# Shaping a nanobody against a bacterial thioredoxin domain

A glutamate on a helix of the target, a thioredoxin domain-containing protein from Bacillaceae, is the meeting point for all three binding loops (CDRs) of the starting nanobody. Other acidic residues flank it, and hydrophobic side chains and a strand edge lie nearby. All structures and binding effects described here come from computer prediction, not from experiment.

Target sequence: MNNQTTINKAIYTFTPLCGTCQLAGKMLDIAKEVLPNASLEKVNLNYAKELAEEYQIQSVPCLILIKDNQPIEKIYAFHSVPYLVDQLKRITE

Starting nanobody: QVQLQESGGGLVQAGGSLRLSCAASGGTISRYVMGWFRQAPGKEREFVAASSRRLGLTYYADSVRGRFTISRDNAKNTVYLEMNSLKPEDTAVYYCAAAKTLSGLKLKESDVDFWGQGTQVTVSS

Co-folded model of the target and the binder:
């Protein structure tokens, strides 16, 4: 019997030369410490151009939220650590 | 460009199983969101299942969740739809679909760049 794996995760896309990505990544690291059970994957978009094409990722940083195997949101404005904690709560199981 | 050929359709009794195959040529399935749609007589074509390009996501219409499984074999350049616990309501022509880019977050009919010709599935009671 093939069971479907349920995927709940956040995909953080960045590039190394993106200045705003450094702050966004640090804010996400802090949010992850608040929610250690949240699954967070960081993706260097220079090596994942197909991902940018598939979801029309127009700029970095971008956070994609996946709940129950479904992408539910693309986020470009990171705002604050509390905001990111609230977003990560949406995909916590 | 990309050509998609479905196979594996046929007549099956309710409660039975079928496996559909979609062989691709002229392009590599790893470059596409792959999916299945179906159209019953007198109805609009509806989404059944999708497999994402990069993230390893598979998702389904509510009416088939838990009964159908989409999968890929990149070495054979082929996509499958495993259909279990079939119901008469699953009777339709099943279409393989390929899309490069999604306009939203999930595959929609309007995103599809390439369609197969379809394979008939008939579920008798």
């Amino acid at each position: 019997m093939n069971n479907q794996t349920t995927i709940n995760k956040a995909i953080y896309t960045f590039t190394p030369l993106c200045g705003t990505c450094q702050l966004a990544g640090k804010m996400l690291d802090i949010a992850k410490e608040v929610l250690p059970n949240a699954s967070l994957e960081k993706v260097n978009l220079n090596y994942a151009k197909e991902l940018a094409e598939e979801y029309q990722i127009q700029s970095v940083p971008c956070l994609i939220l996946i709940k129950d195997n479904q992408p539910i949101e693309k986020i470009y404005a990171f705002h604050s650590v509390p905001y990111l904690v609230d977003q990560l709560k949406r995909i916590t199981e | 460009q990309v050509q998609l050929q479905e196979s594996g359709g046929g007549l099956v009794q309710a409660g039975g199983s079928l496996r559909l195959s979609c062989a691709a040529s002229g392009g590599t399935i790893s470059r596409y969101v792959m999916g299945w749609f179906r159209q019953a007589p007198g109805k609009e074509r509806e989404f059944v299942a999708a497999s994402s390009r990069r993230l390893g996501l598979t998702y389904y219409a509510d009416s088939v969740r838990g009964r159908f499984t989409i999968s890929r074999d990149n070495a054979k350049n082929t996509v499958y739809l495993e259909m279990n616990s079939l119901k008469p309501e699953d009777t339709a022509v099943y279409y393989c679909a390929a899309a490069k880019t999604l306009s939203g977050l999930k595959l929609k009919e309007s995103d599809v760049d390439f369609w197969g010709q379809g394979t008939q599935v008939t579920v008798s009671s």

Numbering is sequential along each chain, with no antibody scheme applied. Each trial makes one mutation in the nanobody and is compared with the running best, initially the starting design.

## Trial 1: Position 55

Leu55 in CDR2 nestles against the target's Ile11, Leu51 and Tyr55. What does phenylalanine in place of Leu55 do?

Predicted affinity decreases. The ring keeps Ile11 and Leu51 but loses Tyr55, and the binder's Leu102 loses a backbone hydrogen bond to the target's Gln56. A flat ring probably fits this patch less well than a branched chain.

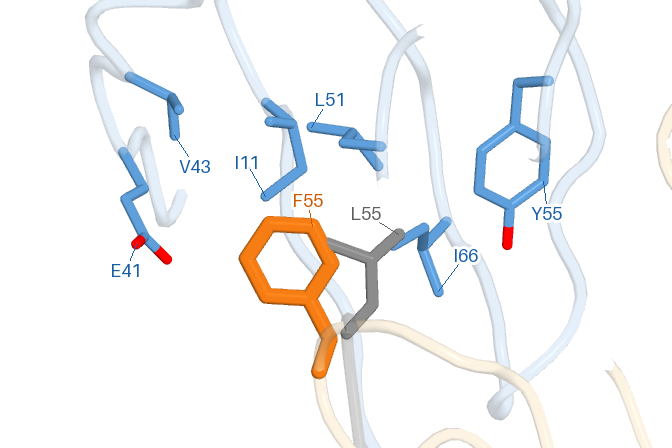
Phenylalanine (orange) in place of Leu55 (gray), with target residues in blue, including Ile11, Leu51 and Tyr55. Throughout, dashed lines are the polar contacts of just the one model drawn; the discussion ignores those that don't recur across predictions.

## Trial 2: Position 100

Lys100 in CDR3 lies against the target's Glu53. How does arginine in place of Lys100 fare?

The mutation is predicted to be harmless, with no clear gain. Arginine keeps the contact and adds a salt bridge to Glu53, perhaps worth little because water competes for both charges.

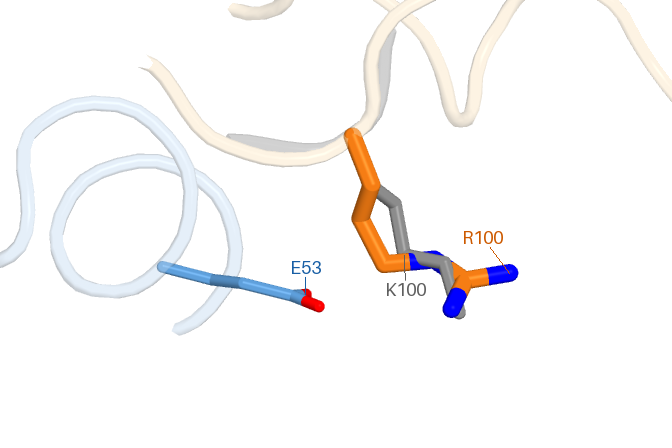
Arginine in place of Lys100, beside the target's Glu53.

## Trial 3: Position 54

Arg54 in CDR2 forms a salt bridge with the target's Glu50, touches Leu51 and hydrogen-bonds through its backbone to Glu54, the central glutamate. What follows from serine in place of Arg54?

Predicted affinity increases, and this design becomes the running best. The salt bridge goes, the other contacts stay, and serine adds a side-chain hydrogen bond to Glu54. A short polar group may be cheaper to hold still than a long, flexible arginine.

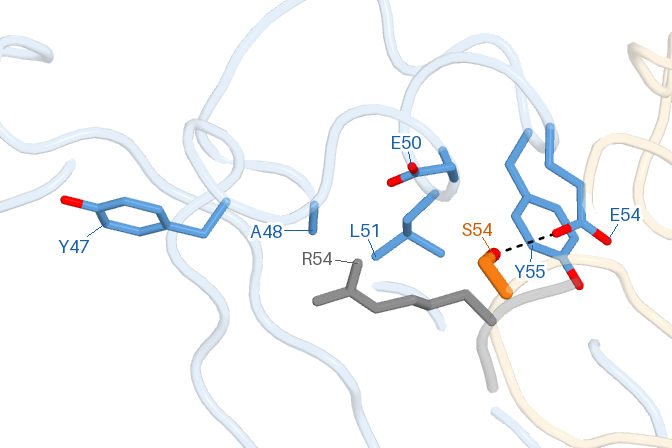
Serine in place of Arg54, near the target's Glu50, Leu51 and Glu54.

## Trial 4: Position 54

Ser54 now touches the target's Leu51 and bonds to Glu54 through both backbone and side chain. What about glycine in place of Ser54?

This is predicted to be harmful. Only the backbone bond survives, and the binder's Thr101 loses its hydrogen bond to the backbone of the target's Glu53. Serine apparently offers more than smallness, so it stays.

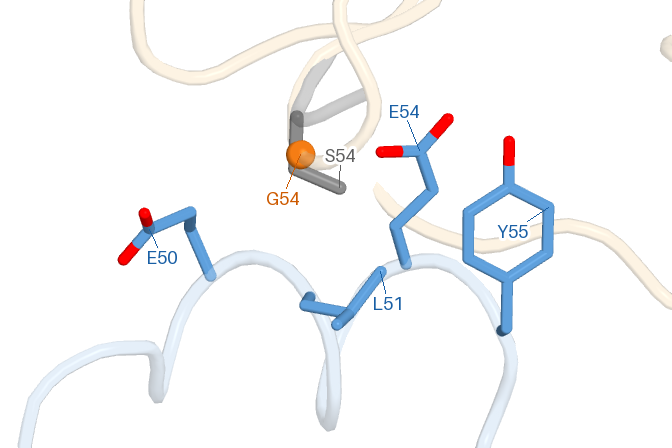
Glycine in place of Ser54, near the target's Leu51 and Glu54.

## Trial 5: Position 106

Lys106 in CDR3 rests on the target's Gln70 and hydrogen-bonds to it. What happens with methionine in place of Lys106?

Predicted affinity holds about steady, and lysine is kept. Methionine still lies against Gln70 without the hydrogen bond, suggesting that the bond is dispensable.

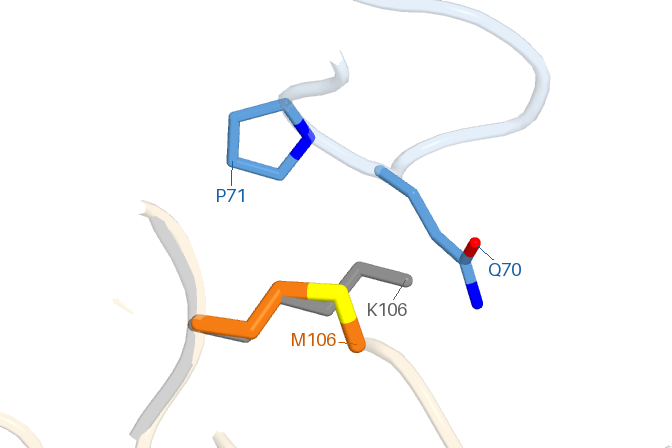
Methionine in place of Lys106, by the target's Gln70 and Pro71.

## Trial 6: Position 100

Lys100 still touches the target's Glu53. With Ser54 present, what does arginine in place of Lys100 bring?

Again it is predicted to be harmless and is not adopted. The salt bridge to Glu53 reappears, while the binder's Thr101 loses its bond to that residue's backbone. Either positive side chain seems adequate.

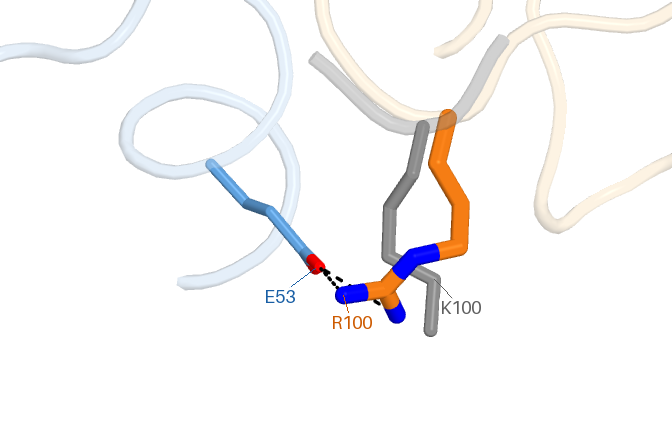
Arginine in place of Lys100, next to the target's Glu53.

## Trial 7: Position 52

Ser52 in CDR2 only grazes the target's Glu54 and Tyr55. How does the interface take glutamine in place of Ser52?

Predicted affinity decreases sharply. Glutamine hydrogen-bonds to Tyr55, and the binder's Ser54 gains bonds to the target backbone at Glu50 and Leu51. In CDR3, however, Leu102 leaves Tyr55, and Thr101 trades its bond to Glu53 for simple contact. The longer side chain probably crowds the interface and shifts its neighbours.

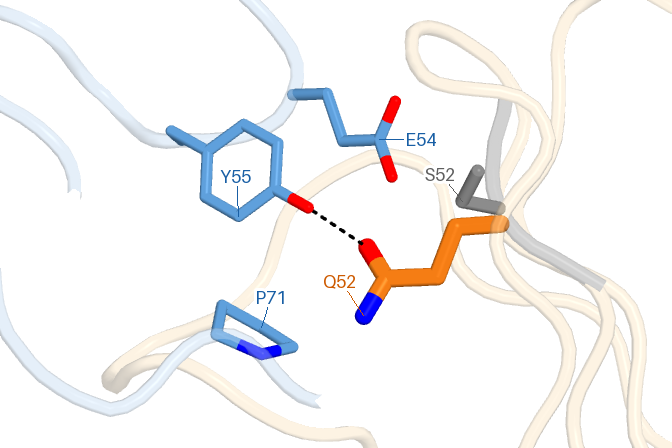
Glutamine in place of Ser52, near the target's Glu54, Tyr55 and Pro71.

## Trial 8: Position 57

Leu57 in CDR2 sits among the target's Ile7, Ile66, Asn69 and Pro71. What comes of proline in place of Leu57?

It is predicted to be very harmful. The complex cannot be modelled reliably, so the new contacts are unknown. Proline has less reach and may also distort the loop.

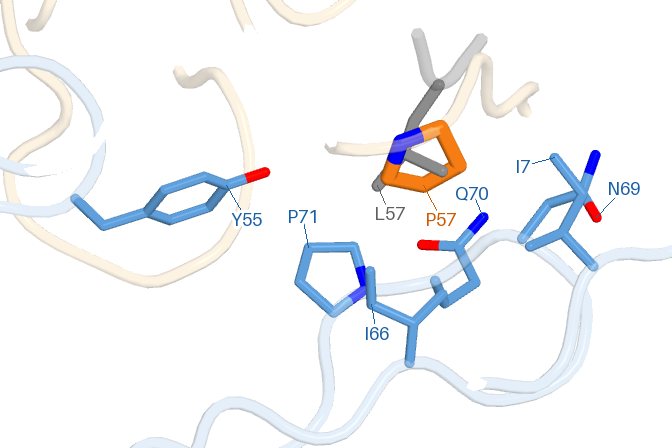
Proline in place of Leu57, with the target's Ile7, Ile66, Asn69 and Pro71.

## Trial 9: Position 57

Starting again from leucine in that mostly hydrophobic hollow, what does methionine in place of Leu57 do?

Predicted affinity decreases. Methionine retains the target's Ile66, Asn69 and Pro71 but misses Ile7. Leucine's branch probably fills the space more completely.

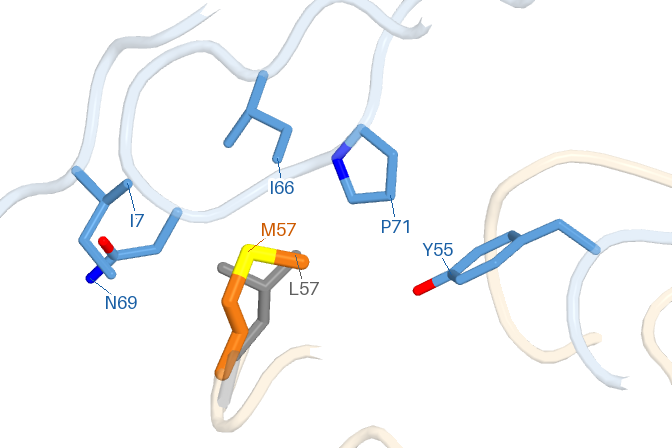
Methionine in place of Leu57, among the target's Ile7, Ile66, Asn69 and Pro71.

## Trial 10: Position 57

Aspartate branches at the same carbon as leucine, which here touches the target's Ile7 and Ile66. What is the effect of aspartate in place of Leu57?

A large decrease in affinity is predicted, with no dependable binding arrangement. Burying a charge among isoleucines would cost its hydration, a likely explanation.

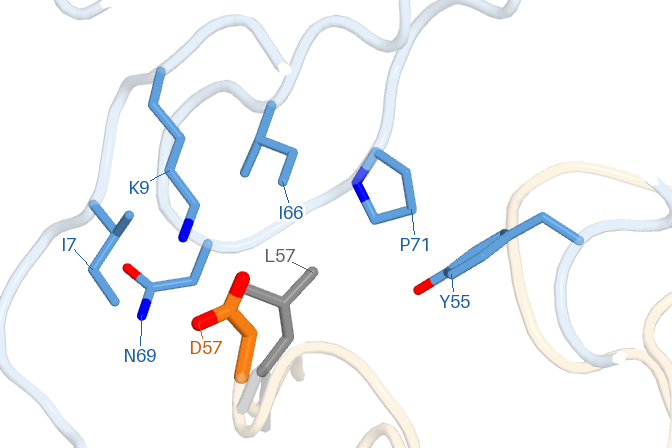
Aspartate in place of Leu57, with the target's Ile7, Lys9, Ile66 and Pro71.

## Trial 11: Position 55

The binder's Leu55 still spans the target's Ile11, Leu51 and Tyr55. How does proline in place of Leu55 perform?

The mutation is predicted to be severely harmful, and the nanobody's placement becomes uncertain. Lost hydrophobic reach and a constrained backbone could both contribute.

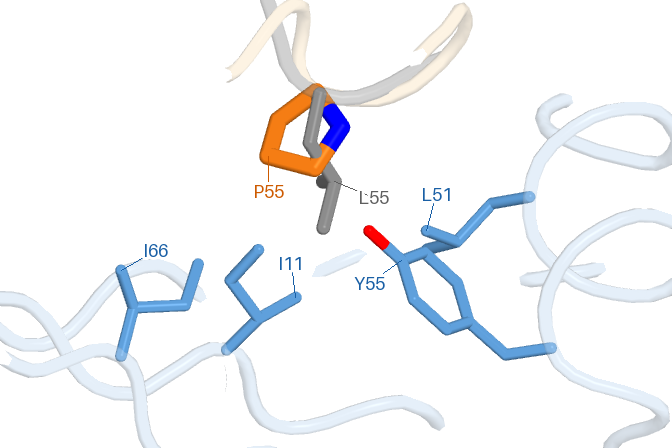
Proline in place of Leu55, with the target's Ile11, Leu51 and Tyr55.

## Trial 12: Position 59

In the running best, Tyr59 of CDR2 leans on the target's Gln70. What results from lysine in place of Tyr59?

Predicted affinity decreases steeply, and no trustworthy model of the complex emerges. The lost contact alone hardly explains so much; the ring may also support the nanobody's own loops.

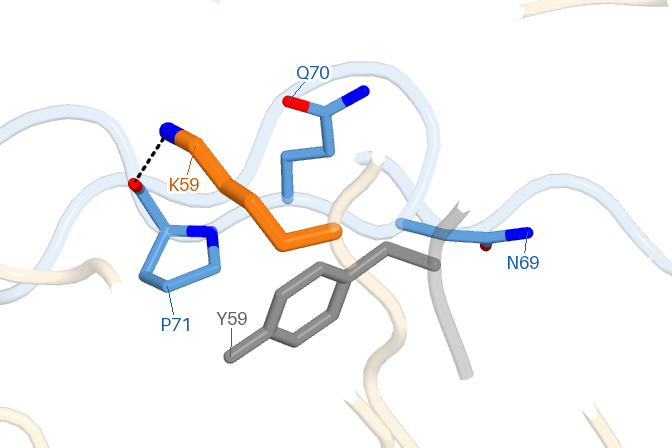
Lysine in place of Tyr59, with the target's Asn69, Gln70 and Pro71.

## Trial 13: Position 58

Thr58 in CDR2 hydrogen-bonds to the target's Gln4 in the running best. What changes with lysine in place of Thr58?

Little does: the mutation is predicted to be harmless, and threonine stays. Lysine merely brushes Gln4 and Asn69, so the lost bond seems to contribute little.

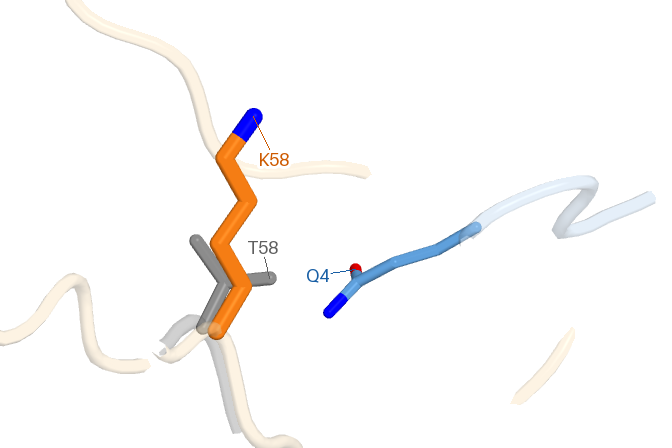
Lysine in place of Thr58, near the target's Gln4.

## Trial 14: Position 54

Ser54 touches the target's Leu51 and bonds to Glu54. How does aspartate in place of Ser54 compare?

It is predicted to be strongly harmful. Aspartate keeps the backbone bond to Glu54, touches Glu50 and Leu51, and bonds to the backbone of Leu51, while the binder's Thr101 loses its bond to Glu53. Its negative charge sits close to both Glu50 and Glu54, and repulsion probably outweighs the new contacts.

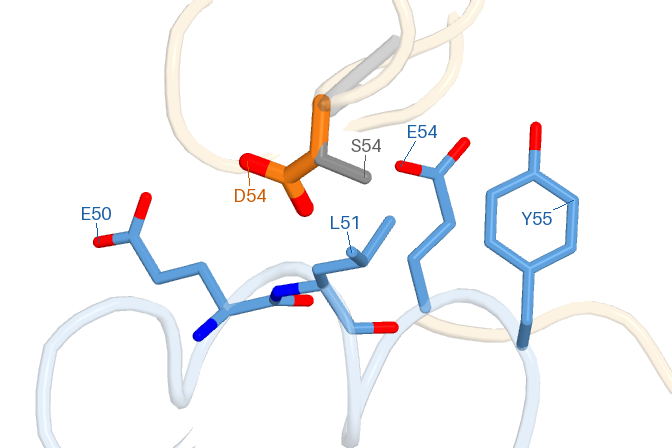
Aspartate in place of Ser54, near the target's Glu50, Leu51 and Glu54.

## Trial 15: Position 58

Thr58 retains its hydrogen bond to the target's Gln4. What does asparagine in place of Thr58 do?

Predicted affinity is essentially unchanged, as is the running best. The Gln4 bond gives way to one from the binder's backbone to the target's Asn69, again suggesting a tolerant position.

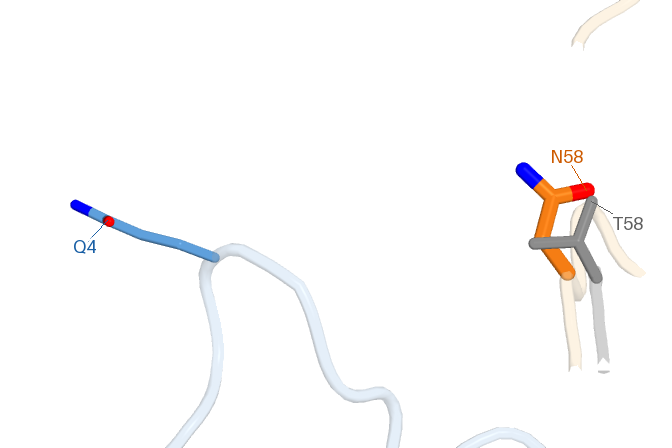
Asparagine in place of Thr58, near the target's Gln4.

## Trial 16: Position 55

With leucine touching the target's Ile11, Leu51 and Tyr55, what is the result of alanine in place of Leu55?

Predicted affinity decreases greatly. Alanine reaches only Tyr55, leaving Ile11 and Leu51 behind. Together with phenylalanine and proline, this suggests that the patch needs leucine's size as well as its shape.

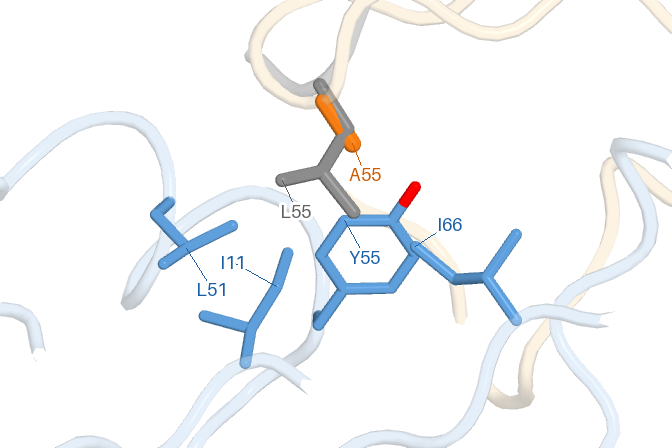
Alanine in place of Leu55, with the target's Ile11, Leu51 and Tyr55.

## Trial 17: Position 33

Val33 in CDR1 presses against the target's Glu54. What happens with proline in place of Val33?

The prediction is that this is very harmful. Proline still touches Glu54, but CDR3 loses the hydrogen bonds from Thr101, Leu102 and Lys106 to the target's Glu53, Gln56 and Gln70, respectively. Proline may disturb the backbone that supports that loop.

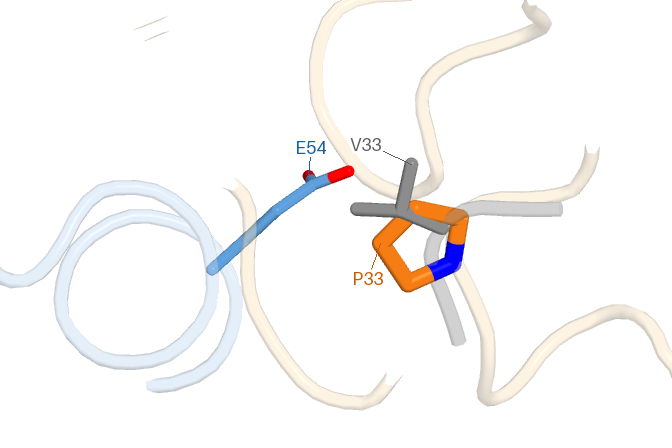
Proline in place of Val33, beside the target's Glu54.

## Trial 18: Position 106

Lys106 still touches and hydrogen-bonds to the target's Gln70. How does leucine in place of Lys106 turn out?

It is predicted to be helpful and joins the running best. Leucine lies against Gln70 without the hydrogen bond, just as methionine does, so the contacts do not explain its advantage. Its more compact, less flexible side chain may settle there more readily.

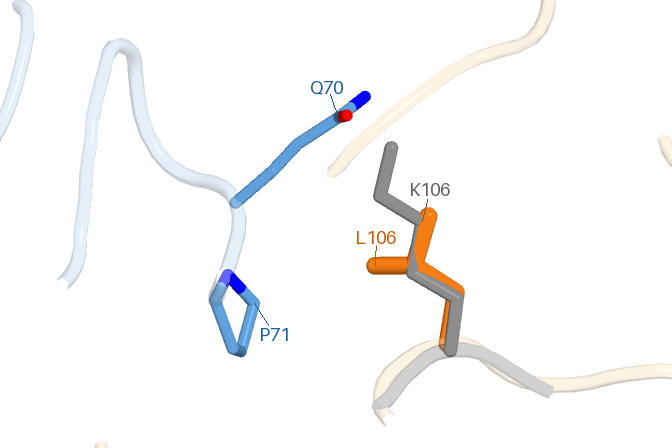
Leucine in place of Lys106, by the target's Gln70 and Pro71.

## The resulting design

The overall best carries serine in place of Arg54 and leucine in place of Lys106. Its interface is modelled with confidence, and its predicted affinity is far higher than that of the starting design.

Final nanobody: QVQLQESGGGLVQAGGSLRLSCAASGGTISRYVMGWFRQAPGKEREFVAASSRSLGLTYYADSVRGRFTISRDNAKNTVYLEMNSLKPEDTAVYYCAAAKTLSGLLLKESDVDFWGQGTQVTVSS

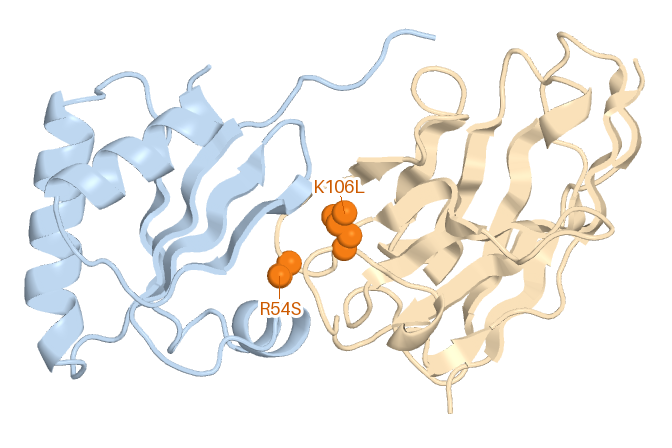
The final complex, with the target pale blue, the binder pale orange and the changed side chains, Ser54 and Leu106, as orange spheres.

## What this target wants

The predictions favor leucines at binder positions 55 and 57, the first against the target's Ile11, Leu51 and Tyr55, the second among Ile7, Ile66, Asn69 and Pro71. Beside the target's Glu54, they favor a small, neutral hydrogen-bonding side chain at position 54, with Ser52 and Val33 retained. Near Gln70, they favor tyrosine at 59 and leucine at 106.

The binder's Arg53, Thr101 and Leu102 also hold the acidic helix and adjoining Gln56, and Leu105 covers the strand from Pro71 to Glu73, though no trial mutates them. Position 58 tolerates the polar alternatives tried, and position 100 accepts lysine or arginine.

The predictions argue against negative charge at 54 or 57, proline at 33, 55 or 57, alanine or phenylalanine at 55, glutamine at 52 and lysine at 59. Overall, they reward a close fit more consistently than an extra salt bridge or hydrogen bond.